Designing a minibinder against a TipAS antibiotic-recognition domain

The target is a TipAS antibiotic-recognition domain-containing protein from an Actinomycetota bacterium, and the sequence here may be just one domain of it. Its binding site is largely helical and mixes aromatic and polar side chains.

Target sequence: MQSNYHSSQYQNNYTKEQNQQFTEQFSLITARFQELMLQGLPPTSEEAQAAVKAQYEFTTQFWQPNKEAFKSLAMTYILPTEYSKFYQKLGDGLGQYVYEAICYWSDNNLN

The starting binder, a 76-residue miniprotein: LVEAFRLAASLLYSEEDVEEASKIFSSRFEEILEEYLEALEEDEDEDEDELEMKYATRIFILMIQNFGYLEQKKNQ

Here is the predicted structure of the unmutated complex.
């Protein structure tokens, strides 16, 4: 398929090294949320908010969302799909935890 | 998954643009899924959790890229 618009926005052929680096970054962020939730720290805690900032910075490697877009992307953690099922395996309620953390951070840090 | 993307994007973007983006998302998602299934069949590594994280990451990136496309179209 050939795009006549902004083909760089649909770039899906990153190198194996780039994809490995992206996976390592995202994995560390996800593990941090899991750790914080297990410690009983609320999604609005300073620790959880710092993890959201890291996720936002990860996201900006591809595109810089505004407040509503970042919150809308976060809905993928809670809509009943294979994707939210993955987070459920990592910890009961992890998707909801991350969603709440992102919404709070977005409301306080984005326009 | 495609339906979840459609629902989330529809809050912010037009139905016409979301429908177009959803077709592209679906095609790219199928490519990612095929790679995941092939990797599961390889006898190289049994760490299923690492493989799942790799594909979850790629799916998240795909969602980011599609939202970026939609936002750019909205601003034109």
């Amino acid at each position: 398929m050939q795009s006549n618009y902004h083909s760089s926005q649909y770039q899906n052929n990153y190198t194996k090294e780039q994809n490995q680096q992206f996976t390592e970054q995202f994995s560390l962020i996800t593990a941090r949320f899991q750790e914080l939730m297990l410690q009983g720290l609320p999604p609005t805690s300073e620790e959880a908010q710092a993890a959201v900032k890291a996720q936002y910075e990860f996201t900006t490697q591809f595109w810089q969302p505004n407040k509503e877009a970042f919150k809308s992307l976060a809905m993928t953690y809670i809509l009943p799909t294979e994707y939210s099922k993955f987070y459920q395996k990592l910890g009961d309620g992890l998707g909801q935890y991350v969603y709440e953390a992102i919404c709070y951070w977005s409301d306080n840090n984005l326009n | 998954l495609v339906e979840a993307f459609r629902l989330a994007a529809s809050l912010l973007y037009s139905e016409e643009d979301v429908e177009e983006a959803s077709k592209i998302f679906s095609s790219r998602f199928e490519e990612i899924l095929e790679e995941y299934l092939e990797a599961l069949e390889e006898d190289e590594d049994e760490d299923e959790d690492e493989l799942e994280m790799k594909y979850a990451t790629r799916i998240f990136i795909l969602m980011i890229q599609n939202f970026g496309y939609l936002e750019q179209k909205k601003n034109q």

The binder's third helix lies against target residues including F22, F26, F58, F62, W63, Y83 and F86, while its first helix meets the stretch from E68 to T81. Every structure and binding outcome here is computed, not measured. Each trial makes substitutions in the binder and is compared with the best design so far, called the template.

1. F67, on the binder's third helix, rests against target W63, S72 and L73. Should the F67W variant bind worse than the template? No, it is predicted to bind about the same. Tryptophan keeps those neighbors, reaches target A69 and forms a hydrogen bond to S72, while a few contacts elsewhere slip away. The site seems to have room for a larger ring without rewarding it, and F67 stays.

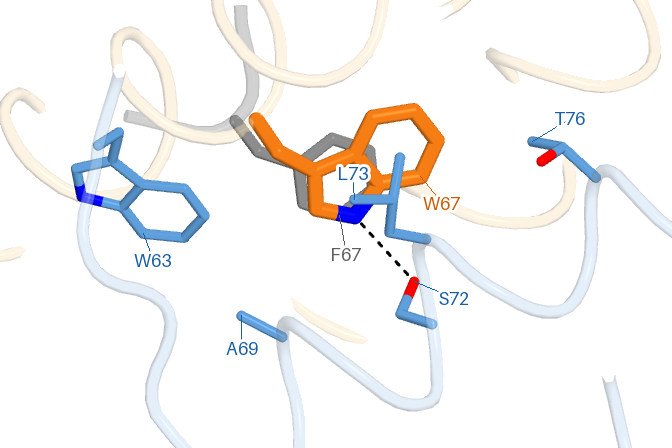
F67W beside target W63, A69, S72 and L73, with the old side chain in gray, the new one in orange and target residues in blue. Throughout, dashed lines are the polar contacts of just the one model drawn; the text counts only contacts that most of the models share.

2. T57, also on the third helix, touches target F22, T23 and F26. Does T57N hurt binding? No, it is predicted to help. Asparagine stays against F26 and forms hydrogen bonds to target S27, T30 and Y87. An amide plausibly suits these hydroxyl groups, but the whole binder also shifts, so the gain may not come from those bonds alone. T57N enters the template.

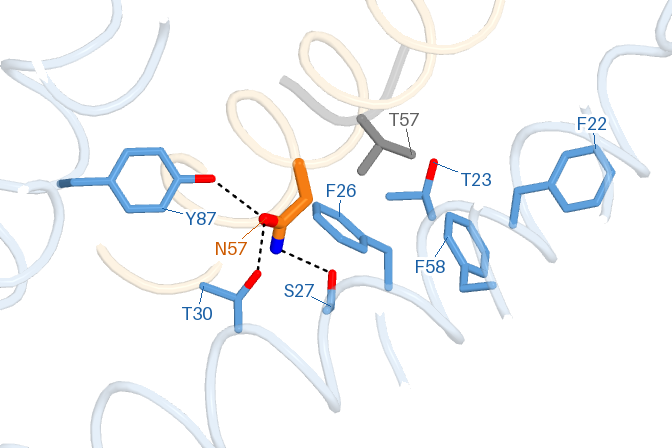
T57N among target F22, T23, F26, S27, T30 and Y87.

3. On the third helix, Y55 leans on target F86, and F67 meets target W63, S72 and L73. Does Y55V/F67L weaken or strengthen the binder's grip? It weakens the predicted grip. Valine has no lasting contact with the target, and leucine keeps W63 and L73 but loses S72. Both substitutions replace a ring with a smaller side chain, which probably leaves gaps, though this trial cannot divide the blame. Neither is kept.

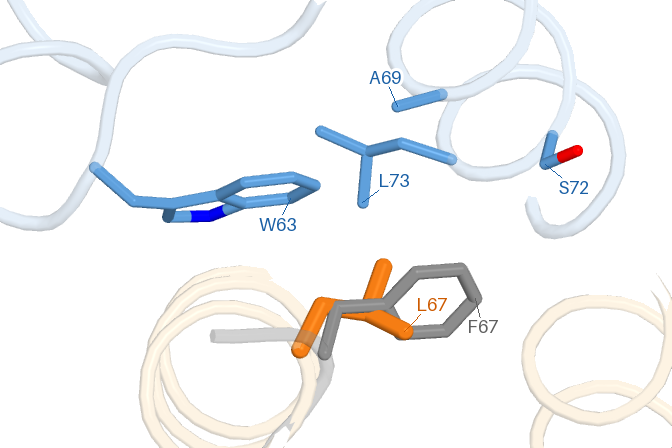
F67L near target W63, A69, S72 and L73.

4. R28, on the second helix, only grazes target N12 and N19. Would we expect R28E to bind worse than the template? No, the prediction is about the same. Glutamate just brushes N12. Reversing a charge probably matters little when the side chain is so loosely engaged, and the template keeps R28.

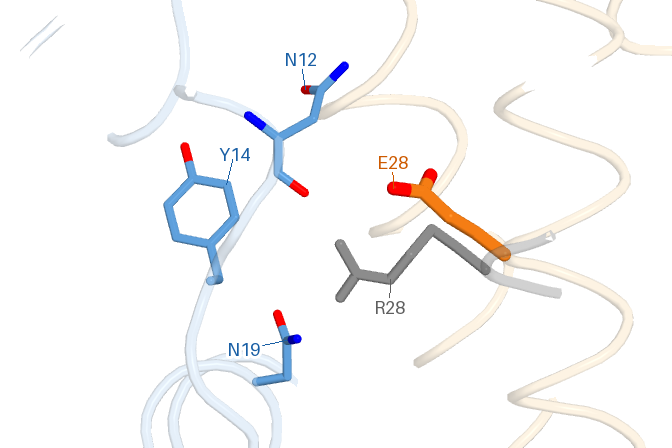
R28E near target N12, Y14 and N19.

5. L12, on the first helix, lies across target E68, A69 and S72. Does L12K hurt binding? Yes, the predicted loss is large. Lysine retains only A69 and makes no salt bridge with E68, despite their opposite charges. Leucine's branched, nonpolar side chain likely covers this patch in a way that a flexible, charged one cannot. L12 stays.

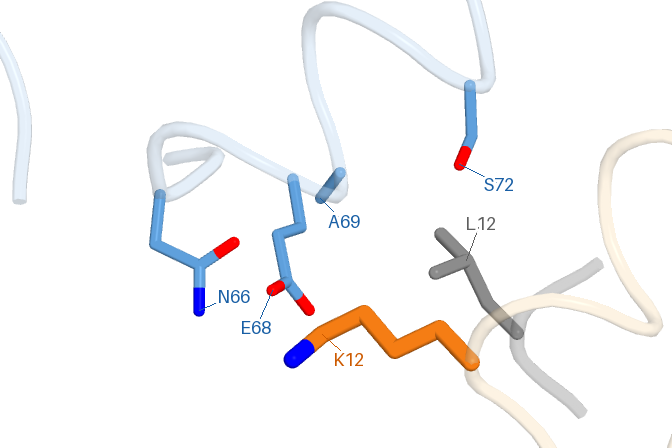
L12K beside target E68, A69 and S72.

6. D49, early in the third helix, makes only glancing contact with target L90. Does D49N loosen or tighten the grip? Neither, as the modelled grip is essentially unchanged. Asparagine finds no steady partner on the target, so the charge it removes probably contributes little to the interface. The substitution is not adopted.

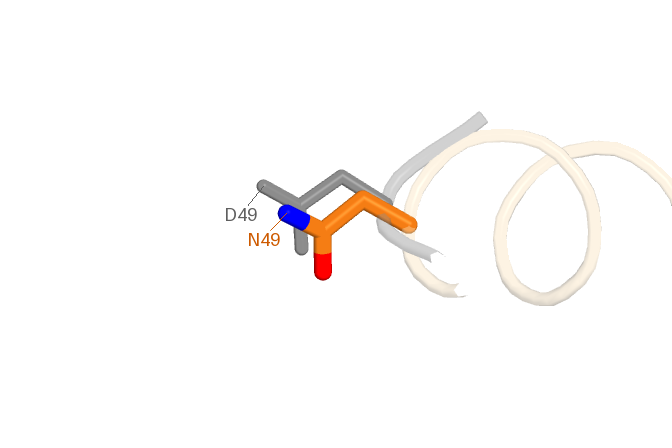
D49N, with no target residue close enough to be drawn.

7. L1, at the binder's flexible N-terminus, sits against target Y83 and F86. Should L1M bind worse than the template? No, it should bind better, according to the prediction. Methionine touches Y83 but not F86, and binder A4 picks up target L79, while hydrogen bonds to target Y83 and Y87 disappear elsewhere. A pliable nonpolar chain may settle well beside an aromatic ring, but the contacts do not explain the gain. L1M is carried forward.

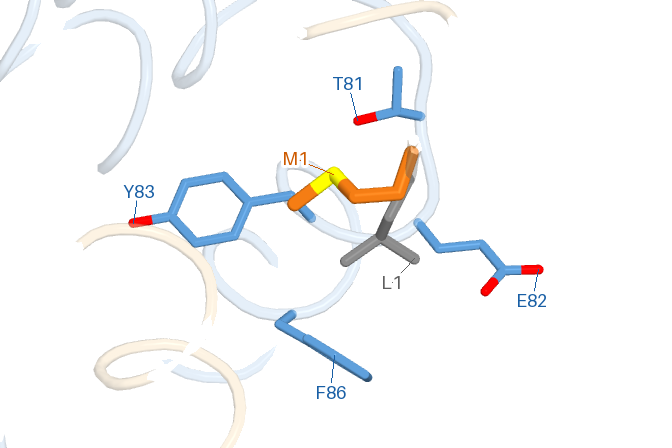
L1M near target T81, E82, Y83 and F86.

8. Q72, late in the third helix, touches Y10 in a target loop. Does Q72N hurt binding? No, predicted binding is essentially unchanged. The shorter asparagine loses its hold on the target, which suggests that this contact is dispensable. The template keeps Q72.

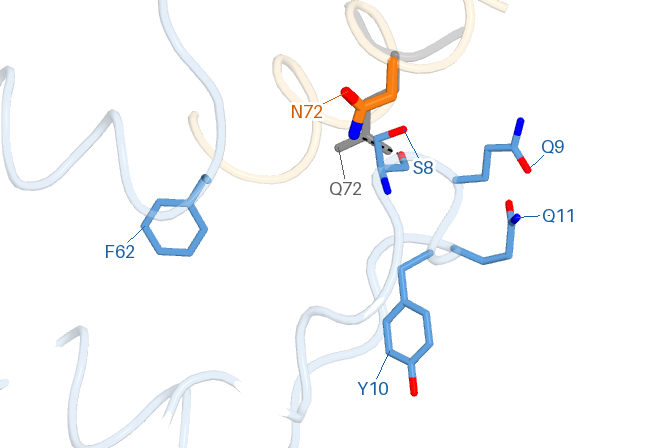
Q72N near target Q9, Y10 and Q11.

9. In the current template, R28 on the second helix forms hydrogen bonds to target N12 and N13, while Y55 on the third has no steady target contact. Does R28E/Y55F weaken or strengthen the grip? It strengthens the computed grip. Glutamate merely skims target Y10 and Q11, but phenylalanine settles against target F86, as do binder M1 and E52. Binder E35 also gains a salt bridge with target K16, while that between binder E52 and target K89 is lost. Closer nonpolar packing around F86 is a plausible reason. R28E alone is neutral in trial 4, but that is a different template, so the credit belongs to the pair, and both are kept.

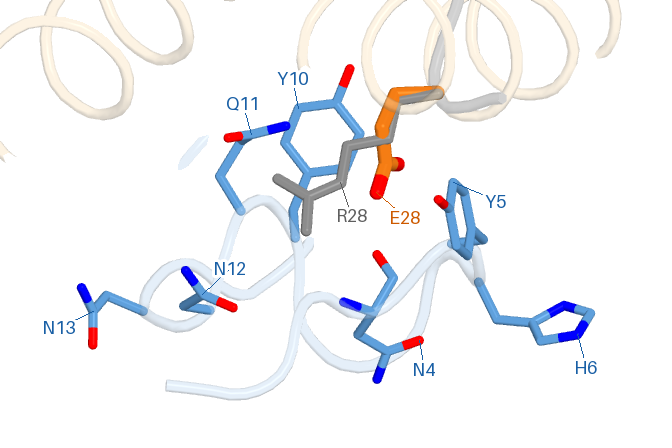
R28E near target Y10, Q11, N12 and N13.

10. I61, in the middle of the third helix, nestles among target F22, T23, F26, F58 and F62. Is I61N expected to bind worse than the template? Yes, far worse. Asparagine still touches F22 and F58 and forms hydrogen bonds to T23 and the F22 backbone, but it loses F26 and F62. Burying an amide among phenylalanines likely costs more than these bonds return. I61 stays.

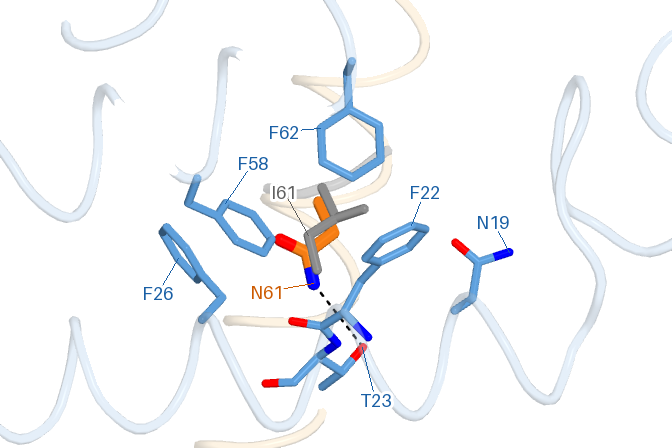
I61N among target F22, T23, F26, F58 and F62.

11. I61V places a different side chain in that same phenylalanine-lined pocket. Does it hurt binding? Yes, predicted binding is plainly worse. Valine keeps target F22, F26 and F58 but no longer reaches T23 or F62. It is nonpolar like isoleucine and only one carbon smaller, so the pocket appears to need filling as well as the right chemistry. The template again keeps I61.

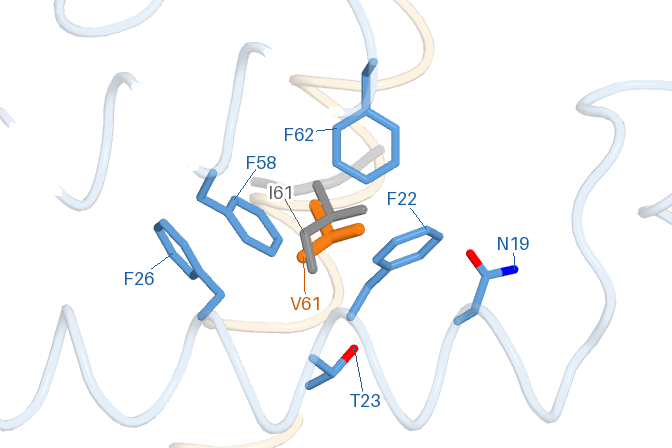
I61V among target F22, T23, F26, F58 and F62.

12. K54, on the third helix, rests on target T23. Does K54D make the grip weaker or stronger? Neither, for the predicted grip barely moves. Aspartate keeps T23 and adds a hydrogen bond to target S27. This polar edge seems to accept either charge, and the new bond may simply replace one to water. K54 remains.

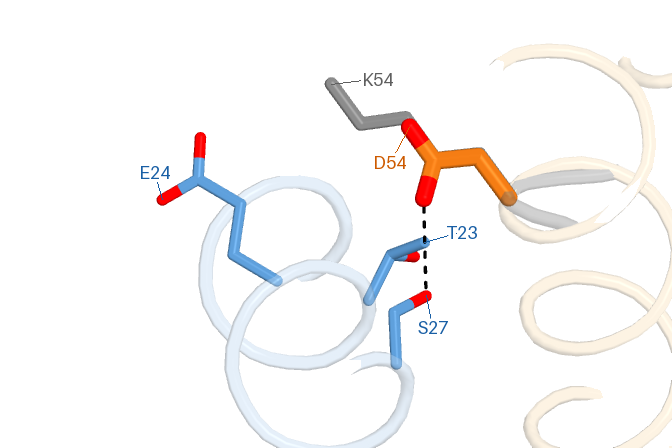
K54D beside target T23, E24 and S27.

13. Y13, in the loop after the first helix, hardly reaches target W63. Should Y13L bind worse than the template? Yes, the prediction is far worse. Leucine makes no lasting target contact, and farther away binder E35 loses its salt bridge with target K16 and binder M53 loses target S27 and T30. Tyrosine's faint contact cannot account for so large a drop. It may instead support the binder's own shape, and it stays.

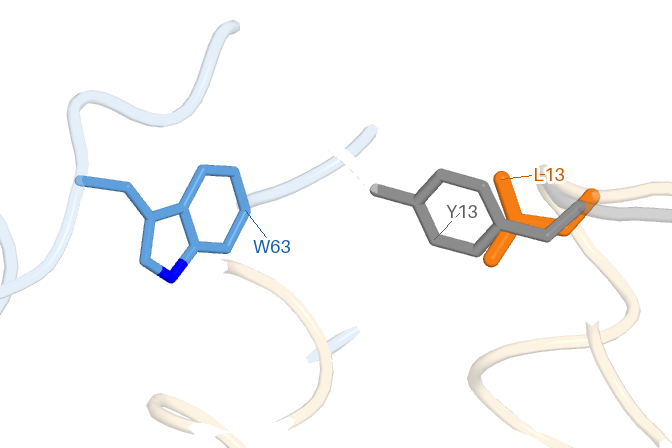
Y13L near target W63.

14. On the third helix, N57 touches target F26 and forms hydrogen bonds to S27 and T30, while F67 meets target W63, S72 and L73. Does N57T/F67L hurt binding? Yes, it causes a large predicted loss. Threonine touches T23 and F26 without those hydrogen bonds, leucine loses S72, and binder M53 loses target S27, T30 and A31. F67L also appears in the weaker design of trial 3, which casts suspicion on it, but this pair alone cannot settle the cause. Neither substitution is kept.

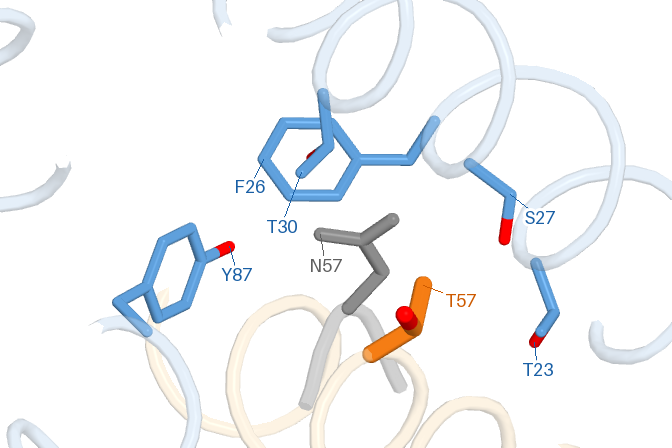
N57T near target T23, F26, S27, T30 and Y87.

15. Target W63 is grazed by the binder's loop residue Y13 and also contacted by F67, which extends to target S72 and L73. Does Y13M/F67S weaken or strengthen the grip? It greatly weakens the modelled grip. Methionine has no steady target contact, and serine retains only W63. A small polar side chain probably leaves L73 poorly covered, but trial 13 shows that replacing Y13 can be costly by itself, so either or both may be responsible. The template is unchanged.

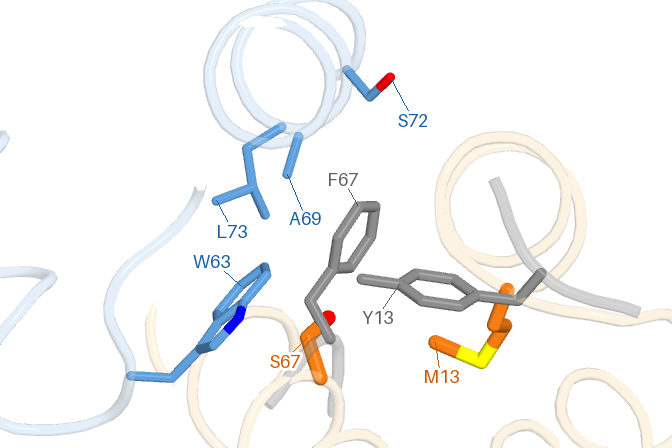
Y13M/F67S with target W63, A69, S72 and L73.

16. L11, on the first helix, lightly brushes target S72 and M75. Would L11E be predicted to bind worse than the template? No, about the same. Glutamate only skims S72. This position probably lies at the rim, where a charge can stay in water, unlike its neighbor L12. The substitution is not adopted.

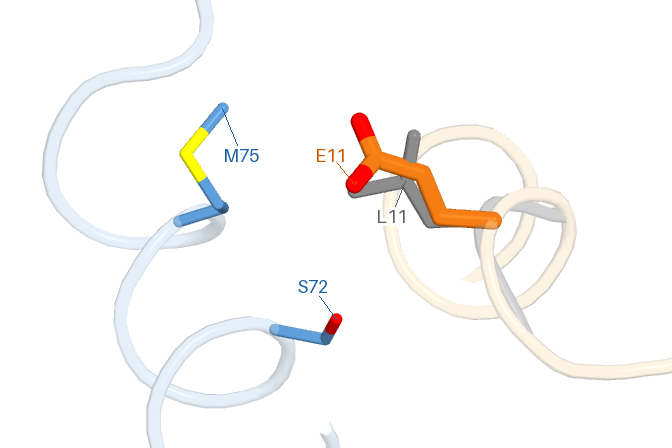
L11E near target S72 and M75.

17. L11Y puts an aromatic ring in the same spot, where leucine has only that light contact with target S72 and M75. Does it hurt binding? No, computed binding is essentially unchanged. Tyrosine lies against M75 with no clear benefit. Since leucine, glutamate and tyrosine fare alike, the target seems indifferent to this position, and L11 stays.

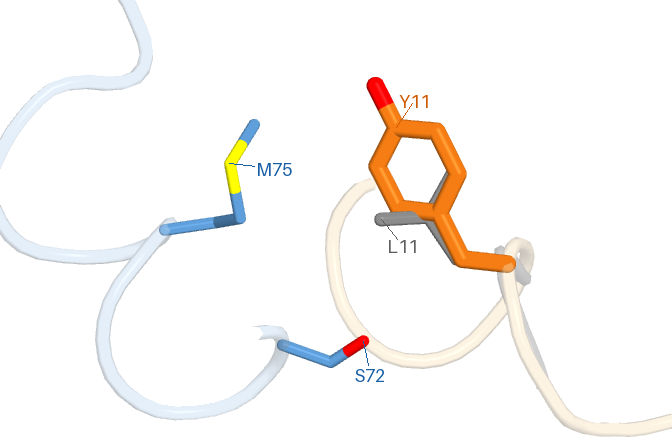
L11Y near target S72 and M75.

18. N57, on the third helix, lies against target F26 with hydrogen bonds to S27 and T30. Does N57T on its own weaken or strengthen the grip? Neither, as the predicted grip is about the same. Threonine touches F26, S27 and T30 and keeps a hydrogen bond to S27. Asparagine's advantage in trial 2 therefore seems to depend on the surrounding design and pose. The result also points to F67L, alone or in combination, as the likely source of the loss in trial 14. N57 stays.

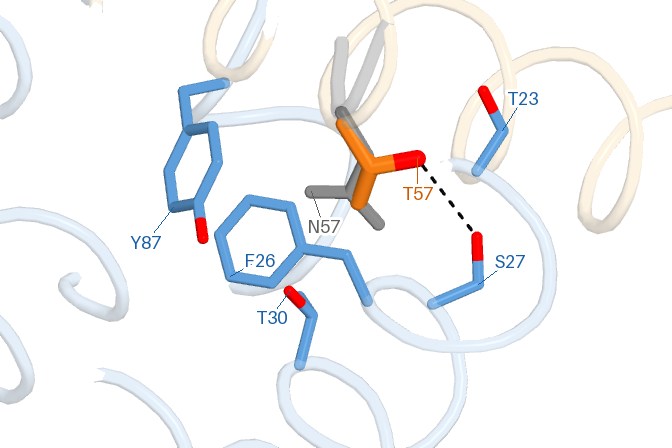
N57T beside target F26, S27, T30 and Y87.

The best design overall is the template from trial 9, which carries L1M/R28E/Y55F/T57N. It is predicted to bind far better than the starting binder, and its interface is modelled with confidence.

Final sequence: MVEAFRLAASLLYSEEDVEEASKIFSSEFEEILEEYLEALEEDEDEDEDELEMKFANRIFILMIQNFGYLEQKKNQ

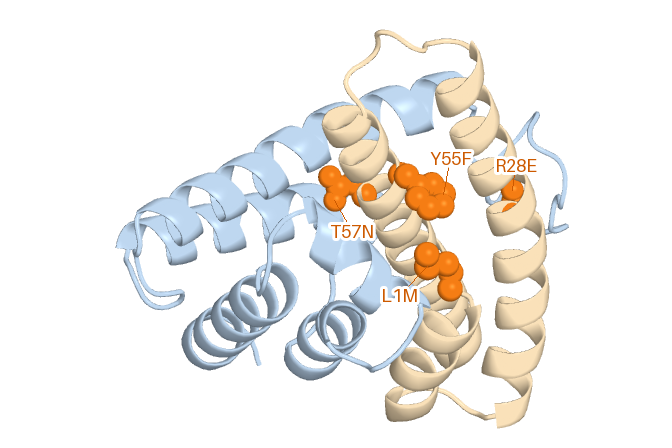
The whole final complex, with the target in pale blue, the binder in pale orange and the side chains that differ from the start as orange spheres.

For this target, the predictions favor a helix that fills the aromatic site with well-fitted nonpolar side chains. Binder position 61 does best with isoleucine among target F22, F26, F58 and F62, and position 12 with leucine over target E68, A69 and S72. Position 67 appears to want an aromatic ring, phenylalanine or tryptophan, against target W63 and L73, although smaller residues are tried there only in pairs. Binder M53, F60, M63 and I64 also line the interface, but their importance is untested.

The predictions also favor methionine at position 1 and, together with glutamate at 28, phenylalanine at 55, with M1 and F55 both meeting target F86. Position 57 suits a small polar side chain that can form a hydrogen bond to target S27, with asparagine and threonine comparable in the final design. Binder positions 11, 49, 54 and 72 tolerate the substitutions tried. The changes to avoid are a smaller or polar residue at 61, lysine at 12, and probably the loss of the ring at 67 or of tyrosine at 13, even though that tyrosine scarcely meets the target.